Tuning a nanobody against a winged helix-turn-helix regulator

The target is a winged helix-turn-helix transcriptional regulator from Micrococcaceae, possibly a single domain of it: MITVSEKTGPEQAVDGGGSVLVAGPLTVDLERYEARLDGEEILFSQKELLLLAFLMQKGGRVASSEEISAALWGHPTTTNTVQVHIKRIRKKLGDESPMGLIRTVRGAGYRLSPTLCP

The starting nanobody, numbered sequentially rather than by an antibody scheme, is: EVQLVESGGGVVQPGGSLRLSCAASGFTFGLYNFYWYRQAAGIERELIASISIFGDPRYVKSVKGRFTISRDNSENTMYLQMNSLRAEDTGLYYCATGNFLLATPGEPDHWGQGTLVTVSS

Folding the sequences together gives this model.
């Protein structure tokens, strides 16, 4: 039975003052299209910024390539499309390791590192 | 507050065209996926087209090739261009939207009031 119920999850990660997502030293302000790591601005493309925000909203839970594709592209894409964007984000964060700030979970997808999401 | 206002509906002959608009306010437009649903009398609303935050469109088979969804983030407006209209396209057309962080495709968070399209033969 589906009733009219409160949405859970992502609103708890967003500051009431303006759609700001925070994961440790990483912040993304979705109204200003600004990302910062340890206070220093990182210039992401729209696709990169919103993909990073999606991972931040997951709070360290795994997001599959299919889930990312549906949320951002509105349909299934090839896994290569998501991989390319993840690679670009990693490079700009200064940590290209699949076990770094953005983790590849083989066979399942991507998640933020526990150091960002304890 | 979130508002979606559809416009552009009307009466048109088979083979004709209409352009629907969905003006949005009260949220950051670029963070939302947008959808067009239609509802013929006596049946469930059906999703007919969607457009992602990245501008990637998707259509159901019955409208593919005839309808074009688009979005203009600078004008906070989504559009549906409907060409080669048929009697079976008659119905109430709803704009709907969902935040890309929260919404599952096909489960919009917010709905407009609808605009009526009548294709009379």
């Amino acid at each position: 039975m589906i009733t009219v119920s409160e949405k859970t999850g992502p609103e708890q990660a967003v500051d009431g003052g303006g759609s700001v997502l925070v994961a440790g030293p990483l912040t993304v302000d979705l109204e200003r299209y600004e990302a910062r790591l340890d206070g220093e601005e990182i210039l992401f493309s729209q696709k990169e910024l919103l993909l990073l925000a999606f991972l931040m909203q997951k709070g360290g839970r795994v997001a599959s390539s299919e889930e990312i594709s549906a949320a951002l592209w509105g349909h299934p894409t090839t896994t290569n499309t998501v991989q390319v964007h993840i690679k670009r984000i990693r490079k700009k964060l200064g940590d290209e390791s699949p076990m770094g700030l953005i983790r590849t979970v083989r066979g399942a997808g991507y998640r933020l590192s526990p150091t960002l999401c304890p | 507050e979130v508002q979606l206002v559809e416009s552009g509906g009307g009466v048109v002959q088979p083979g004709g065209s209409l352009r629907l608009s969905c003006a949005a306010s009260g949220f950051t437009f670029g963070l939302y996926n947008f959808y067009w649903y239609r509802q013929a009398a006596g049946i469930e609303r059906e999703l007919i087209a969607s457009i992602s935050i990245f501008g990637d469109p998707r259509y159901v088979k019955s409208v593919k090739g005839r309808f074009t969804i688009s979005r203009d983030n600078s004008e906070n407006t989504m559009y549906l261009q409907m060409n080669s209209l048929r009697a079976e396209d008659t119905g109430l057309y709803y704009c709907a939207t969902g935040n890309f962080l929260l919404a599952t495709p096909g489960e919009p968070d917010h709905w407009g009031q609808g605009t009526l399209v009548t294709v009379s033969s």

All structures and binding effects described here come from computation, not from experiment.

What does N99H do in the binder's CDR3? Predicted affinity increases, and this variant becomes the working design. Neither Asn99 nor His99 makes steady contact with the target at this stage. The binder shifts and its Ser52 loses a hydrogen bond to the backbone of target Trp73, so the contacts do not explain the gain.

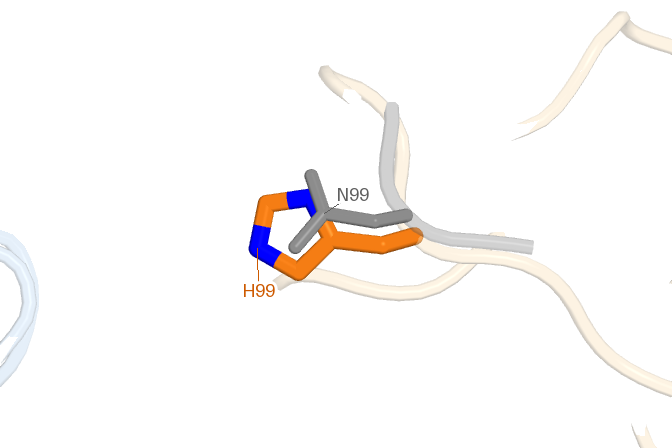
N99H, with no target residue near enough to draw; close-ups show old side chains in gray, new ones in orange and target residues in blue. These views use one predicted model apiece and draw its polar contacts as dashes; the discussion ignores those that don't recur across predictions.

How does D56L + L101Y fare across CDR2 and CDR3? It is a far poorer predicted binder. In the working design, Asp56 lies against target Trp73, and Leu101 against target Phe54 and Gln57. The variant cannot be placed reliably, so either the lost carboxylate or the bulkier ring could be responsible.

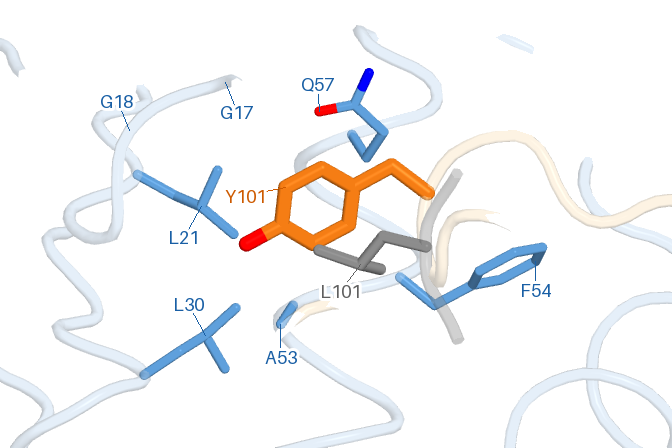
L101Y, with target residues including Leu30, Ala53, Phe54 and Gln57.

What about F54W + T104L? The pair is predicted to be severely damaging, and its binding geometry is uncertain. Binder Phe54 normally nestles among target Lys47, Leu50, Leu72 and Trp73, while Thr104 in CDR3 has no steady partner. Tryptophan may be too large for that site, though the edits are not tested separately.

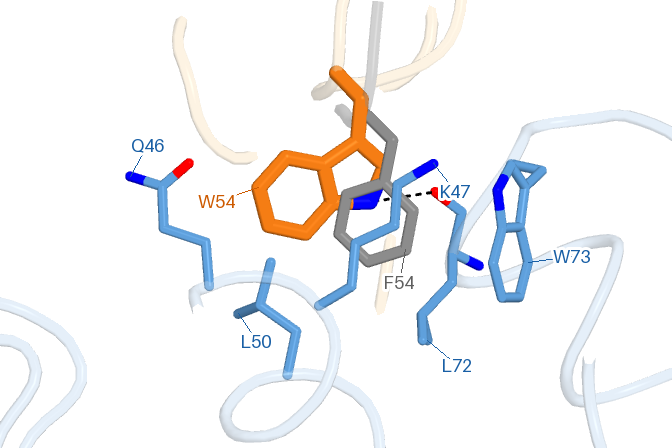
F54W among target Gln46, Lys47, Leu50, Leu72 and Trp73.

Does G30H + D56M change predicted affinity? It decreases. In CDR1, Gly30 only grazes target Tyr33, whereas His30 rests against it and forms a hydrogen bond. Met56 keeps the contact that Asp56 makes with target Trp73, and the binder shifts. An added hydrogen bond evidently does not guarantee a better prediction.

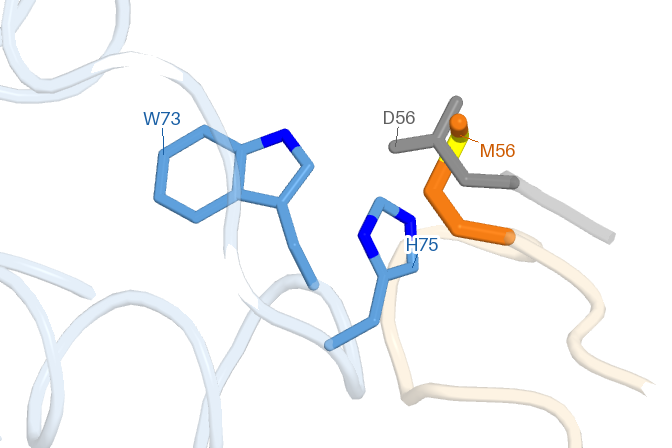
D56M beside target Trp73 and His75.

What happens with F100L + L101V in CDR3? The calculation strongly disfavors it. Binder Phe100 covers target Leu50 and Leu72, and Leu101 meets target Phe54 and Gln57. Smaller side chains might leave this largely hydrophobic helical surface poorly covered, but the variant gives no dependable structure to check.

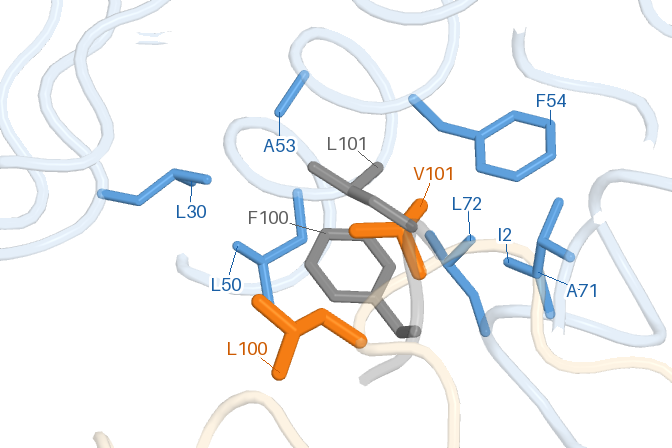
F100L + L101V laid onto the earlier design's pose, near target Leu50, Ala53, Phe54 and Leu72.

How does R58Q + T104A compare? It is a better predicted binder, and both edits join the working design. Gln58 in CDR2 lies against target His75 as Arg58 did, and Ala104, like Thr104, has no lasting contact. Binder Ser52 regains its hydrogen bond to the backbone of target Trp73, and Asp56 gains one to target His75. Removing arginine's charge and length may let CDR2 settle, although neither edit is isolated.

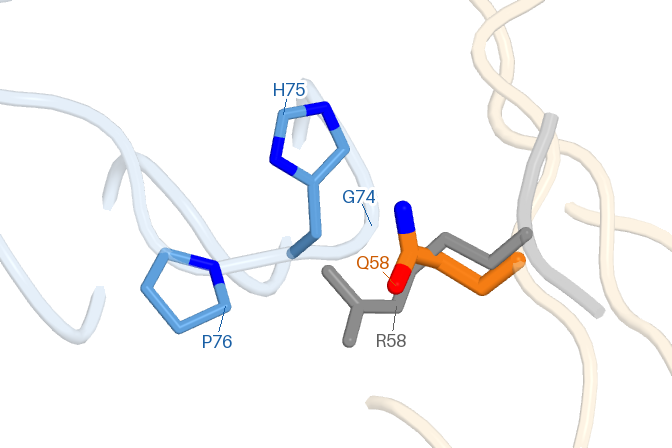
R58Q beside target Gly74, His75 and Pro76.

What follows from F27S + L31Y in CDR1? Predicted affinity decreases sharply. Ser27 gives up a faint contact with target Gly16. Tyr31 keeps the contact of Leu31 with target Leu30, hydrogen-bonds to that residue's backbone and reaches target Tyr33 and Leu50. But the binder moves: Ser52 loses its bonds to the target backbone at Leu72 and Trp73, and Asp56 switches its hydrogen bond from target His75 to Trp73. The CDR1 gains seem to come at the expense of CDR2.

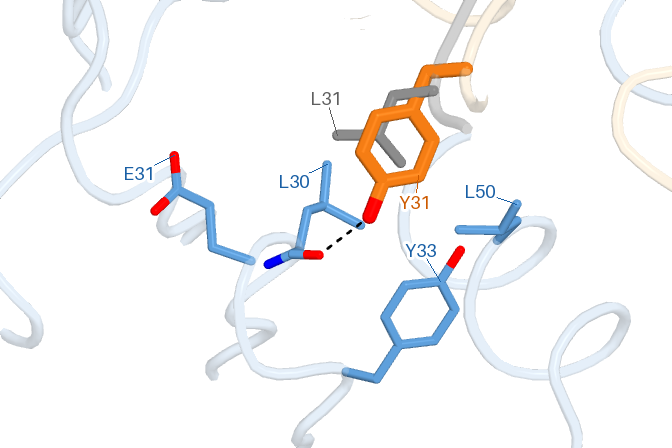
L31Y with target Leu30, Glu31, Tyr33 and Leu50.

How does CDR2 respond to S52L + I53F? The edits are predicted to be highly deleterious, with no trustworthy placement of the binder. Ser52 normally hydrogen-bonds to the backbone of target Leu72 and Trp73, and Ile53 sits against target Leu50 and Leu72. Leucine has no hydroxyl to offer, and both replacements add bulk where room is probably scarce.

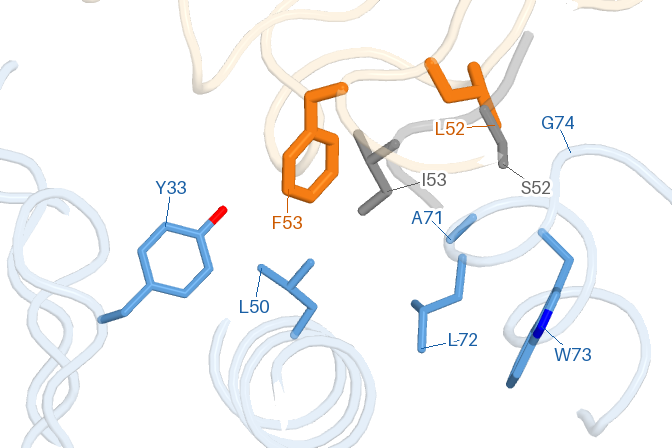
S52L + I53F near target Leu50, Ala71, Leu72 and Trp73.

What does D56L do by itself? It makes a much poorer predicted binder. Asp56 contacts target Trp73 and His75 and hydrogen-bonds to the histidine, while Leu56 retains only the Trp73 contact. Since the two side chains are similar in size, this single edit suggests that the polar carboxylate is what matters.

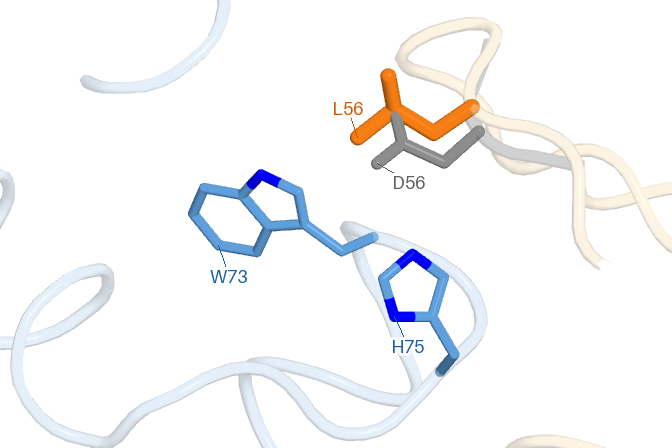
D56L next to target Trp73 and His75.

And F27E alone? It is disfavored by the calculation. Binder Phe27 merely brushes target Gly16, and Glu27 has no steady partner. The binder shifts, bringing Leu31 onto target Leu50, and Asn33 and Tyr35 onto target Gly74, but losing the Ser52 and Asp56 hydrogen bonds. Phe27 may act indirectly by supporting the shape of CDR1.

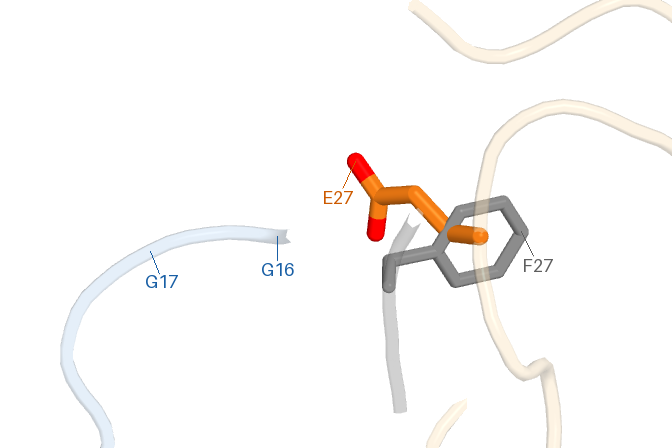
F27E near target Gly16 and Gly17.

Where does T28Q + L101S lead? To a large decrease in predicted affinity. In CDR1, Thr28 only skims target Gly17, while Gln28 hydrogen-bonds to the backbone of target Leu30. Ser101 still meets target Gln57 but no longer target Phe54, and in the shifted complex binder Pro105 leaves target Ala71. Lost hydrophobic contact plausibly outweighs the new bond.

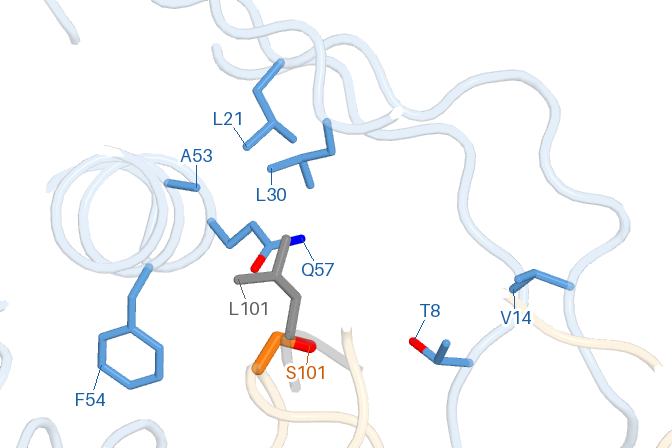
L101S, with target residues including Ala53, Phe54 and Gln57.

What is the effect of H99V + P105I in CDR3? It is predicted to be very damaging. In the working design, His99 now rests against target Val14, and Pro105 against target Ala70 and Ala71. Replacing proline could loosen the loop, but the variant's position is too uncertain to assign a cause.

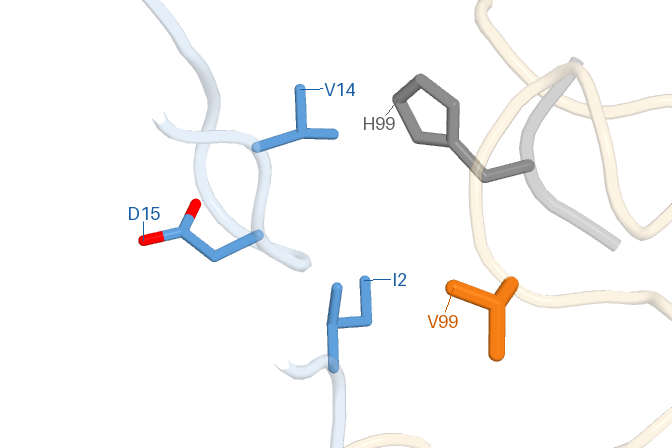
H99V laid onto the earlier design's pose, with target Ile2, Val14 and Asp15.

How does the calculation treat F27T + I53W? It strongly disfavors the pair and finds no convincing binding arrangement. Binder Phe27 hardly reaches the target, whereas Ile53 lies directly on target Leu50 and Leu72. Tryptophan may crowd that site, though losing Phe27 could also contribute.

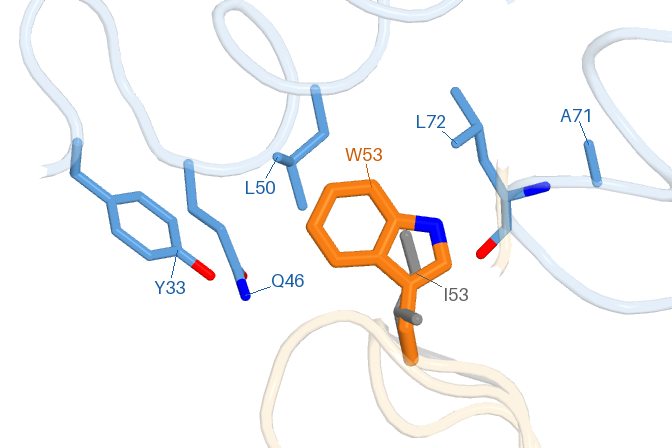
I53W laid onto the earlier design's pose, near target Tyr33, Leu50 and Leu72.

What comes of Q58T + L102S? The variant is a poorer predicted binder. Gln58 leans on target His75, but the shorter Thr58 only grazes it and Gly74. In CDR3, Ser102 loses the contact of Leu102 with target Val14. The binder also shifts, breaking the Asp56 bond to target His75 and the Pro105 contact with target Ala70, so several losses may add up.

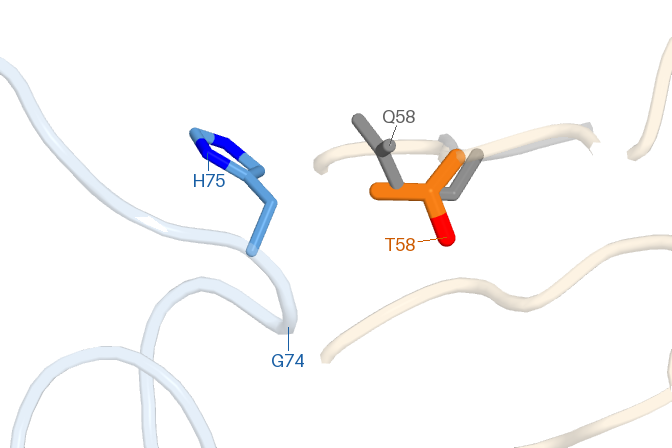
Q58T beside target Gly74 and His75.

What about Y32L + I53V, in CDR1 and CDR2? The pair is predicted to be beneficial and is carried into the working design. Leu32 drops the marginal contacts of Tyr32 with target Asp15 and Gly16. Val53 keeps isoleucine's contacts with target Leu50 and Leu72, and binder Phe54 gains a backbone-to-backbone hydrogen bond with target Leu72. The smaller valine may allow a closer approach, although either edit could be responsible.

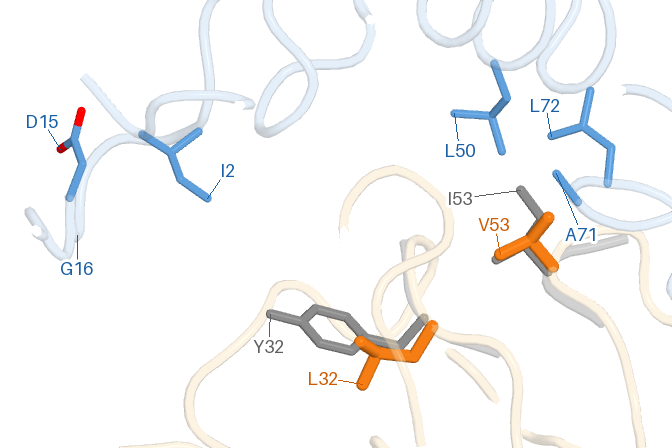
Y32L + I53V with target Asp15, Gly16, Leu50 and Leu72.

How does V53I + D56I fare? Predicted affinity decreases greatly. Ile53 touches the same target leucines as Val53, and binder Phe100 gains a contact with target Phe54. Ile56 still lies against target Trp73 and His75 but lacks aspartate's hydrogen bond. That loss fits the D56L result, though restoring Ile53 may carry its own cost.

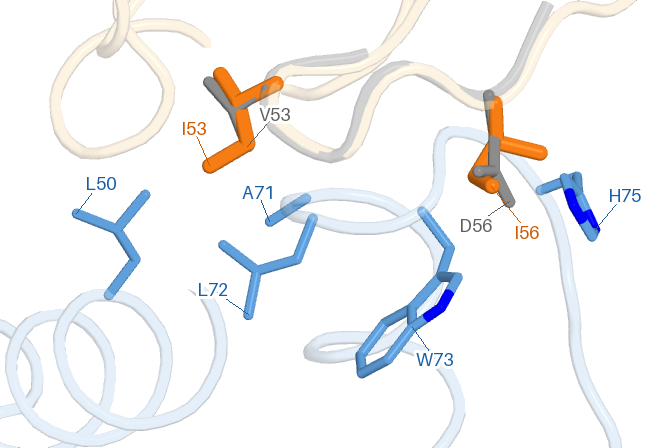
V53I + D56I near target Leu50, Leu72, Trp73 and His75.

What does S52R + F54L do? It is predicted to be strongly deleterious, and the complex cannot be modelled with confidence. Arginine replaces the small serine that bonds to the target backbone, while leucine replaces the ring seated among target Lys47, Leu50, Leu72 and Trp73. Either could upset the fit of CDR2.

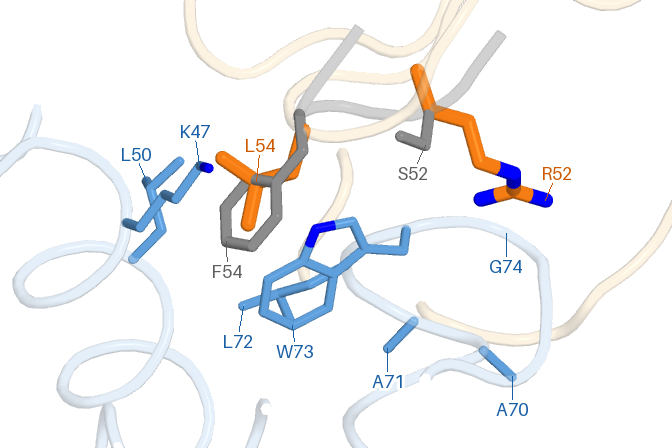
S52R + F54L with target Lys47, Leu50, Leu72 and Trp73.

What if G30K + F100R adds two positive charges? The result is a far poorer predicted binder with no reliable orientation. Gly30 sits just within reach of target Tyr33, Gln46 and Leu50, and Phe100 covers target Leu50 and Leu72. Burying arginine against leucines is probably costly, and lysine may lack room.

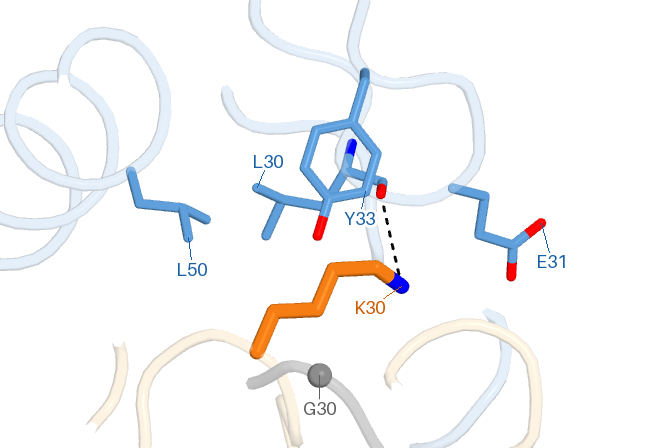
G30K near target Leu30, Glu31, Tyr33 and Leu50.

How does F54L + L101I compare? It is heavily disfavored by the calculation. Leu54 picks up target Gln46 but loses target Leu50 and the backbone bond with Leu72. Ile101 keeps target Phe54 and Gln57 as neighbours, but lacks the Ala53 contact and the backbone hydrogen bond to Gln57 that Leu101 now makes. Binder Ser52 also loses its bond to target Trp73, Asp56 its packing against target His75, and Pro105 its contact with target Ala71. Shape appears to matter even when hydrophobic character is kept.

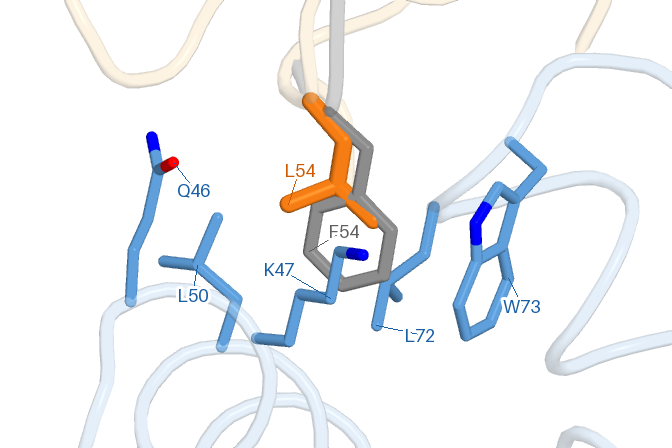
F54L among target Gln46, Lys47, Leu50, Leu72 and Trp73.

The best design overall carries Y32L + I53V + R58Q + N99H + T104A. It is a far better predicted binder than the start, with a confidently modelled interface: EVQLVESGGGVVQPGGSLRLSCAASGFTFGLLNFYWYRQAAGIERELIASISVFGDPQYVKSVKGRFTISRDNSENTMYLQMNSLRAEDTGLYYCATGHFLLAAPGEPDHWGQGTLVTVSS

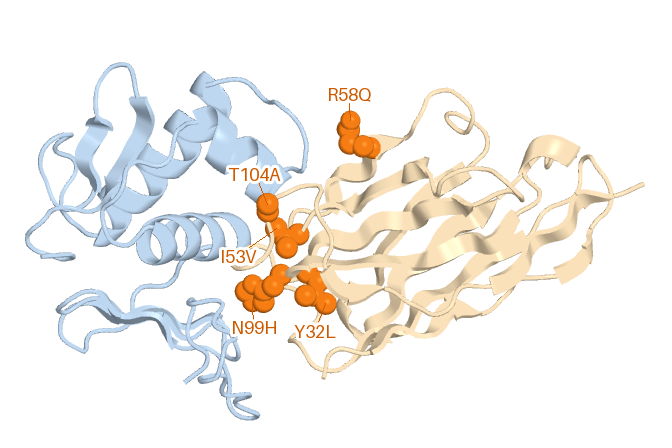
The final complex, with the target pale blue, the binder pale orange and side chains that differ from the start as orange spheres.

The predictions favor a binder that covers target Leu50 and Leu72 with a compact Val53 and aromatic Phe54 and Phe100. Leu101 extends this cover to target Ala53, Phe54 and Gln57, Pro105 to target Ala70 and Ala71, and Leu31 to target Leu30. Polar residues line the adjoining stretch: Asn33 bonds to the backbone of target Ala71, a small Ser52 to that of Leu72 and Trp73, and Asp56 to target His75, with a neutral Gln58 alongside.

They disfavor a hydrophobic residue at binder position 56 and the replacement of Phe27. On the evidence of paired edits, they also disfavor bulk at 52 and 53, reshaping at 54, 100, 101 or 105, and new CDR1 contacts that come at the cost of the CDR2 hydrogen bonds.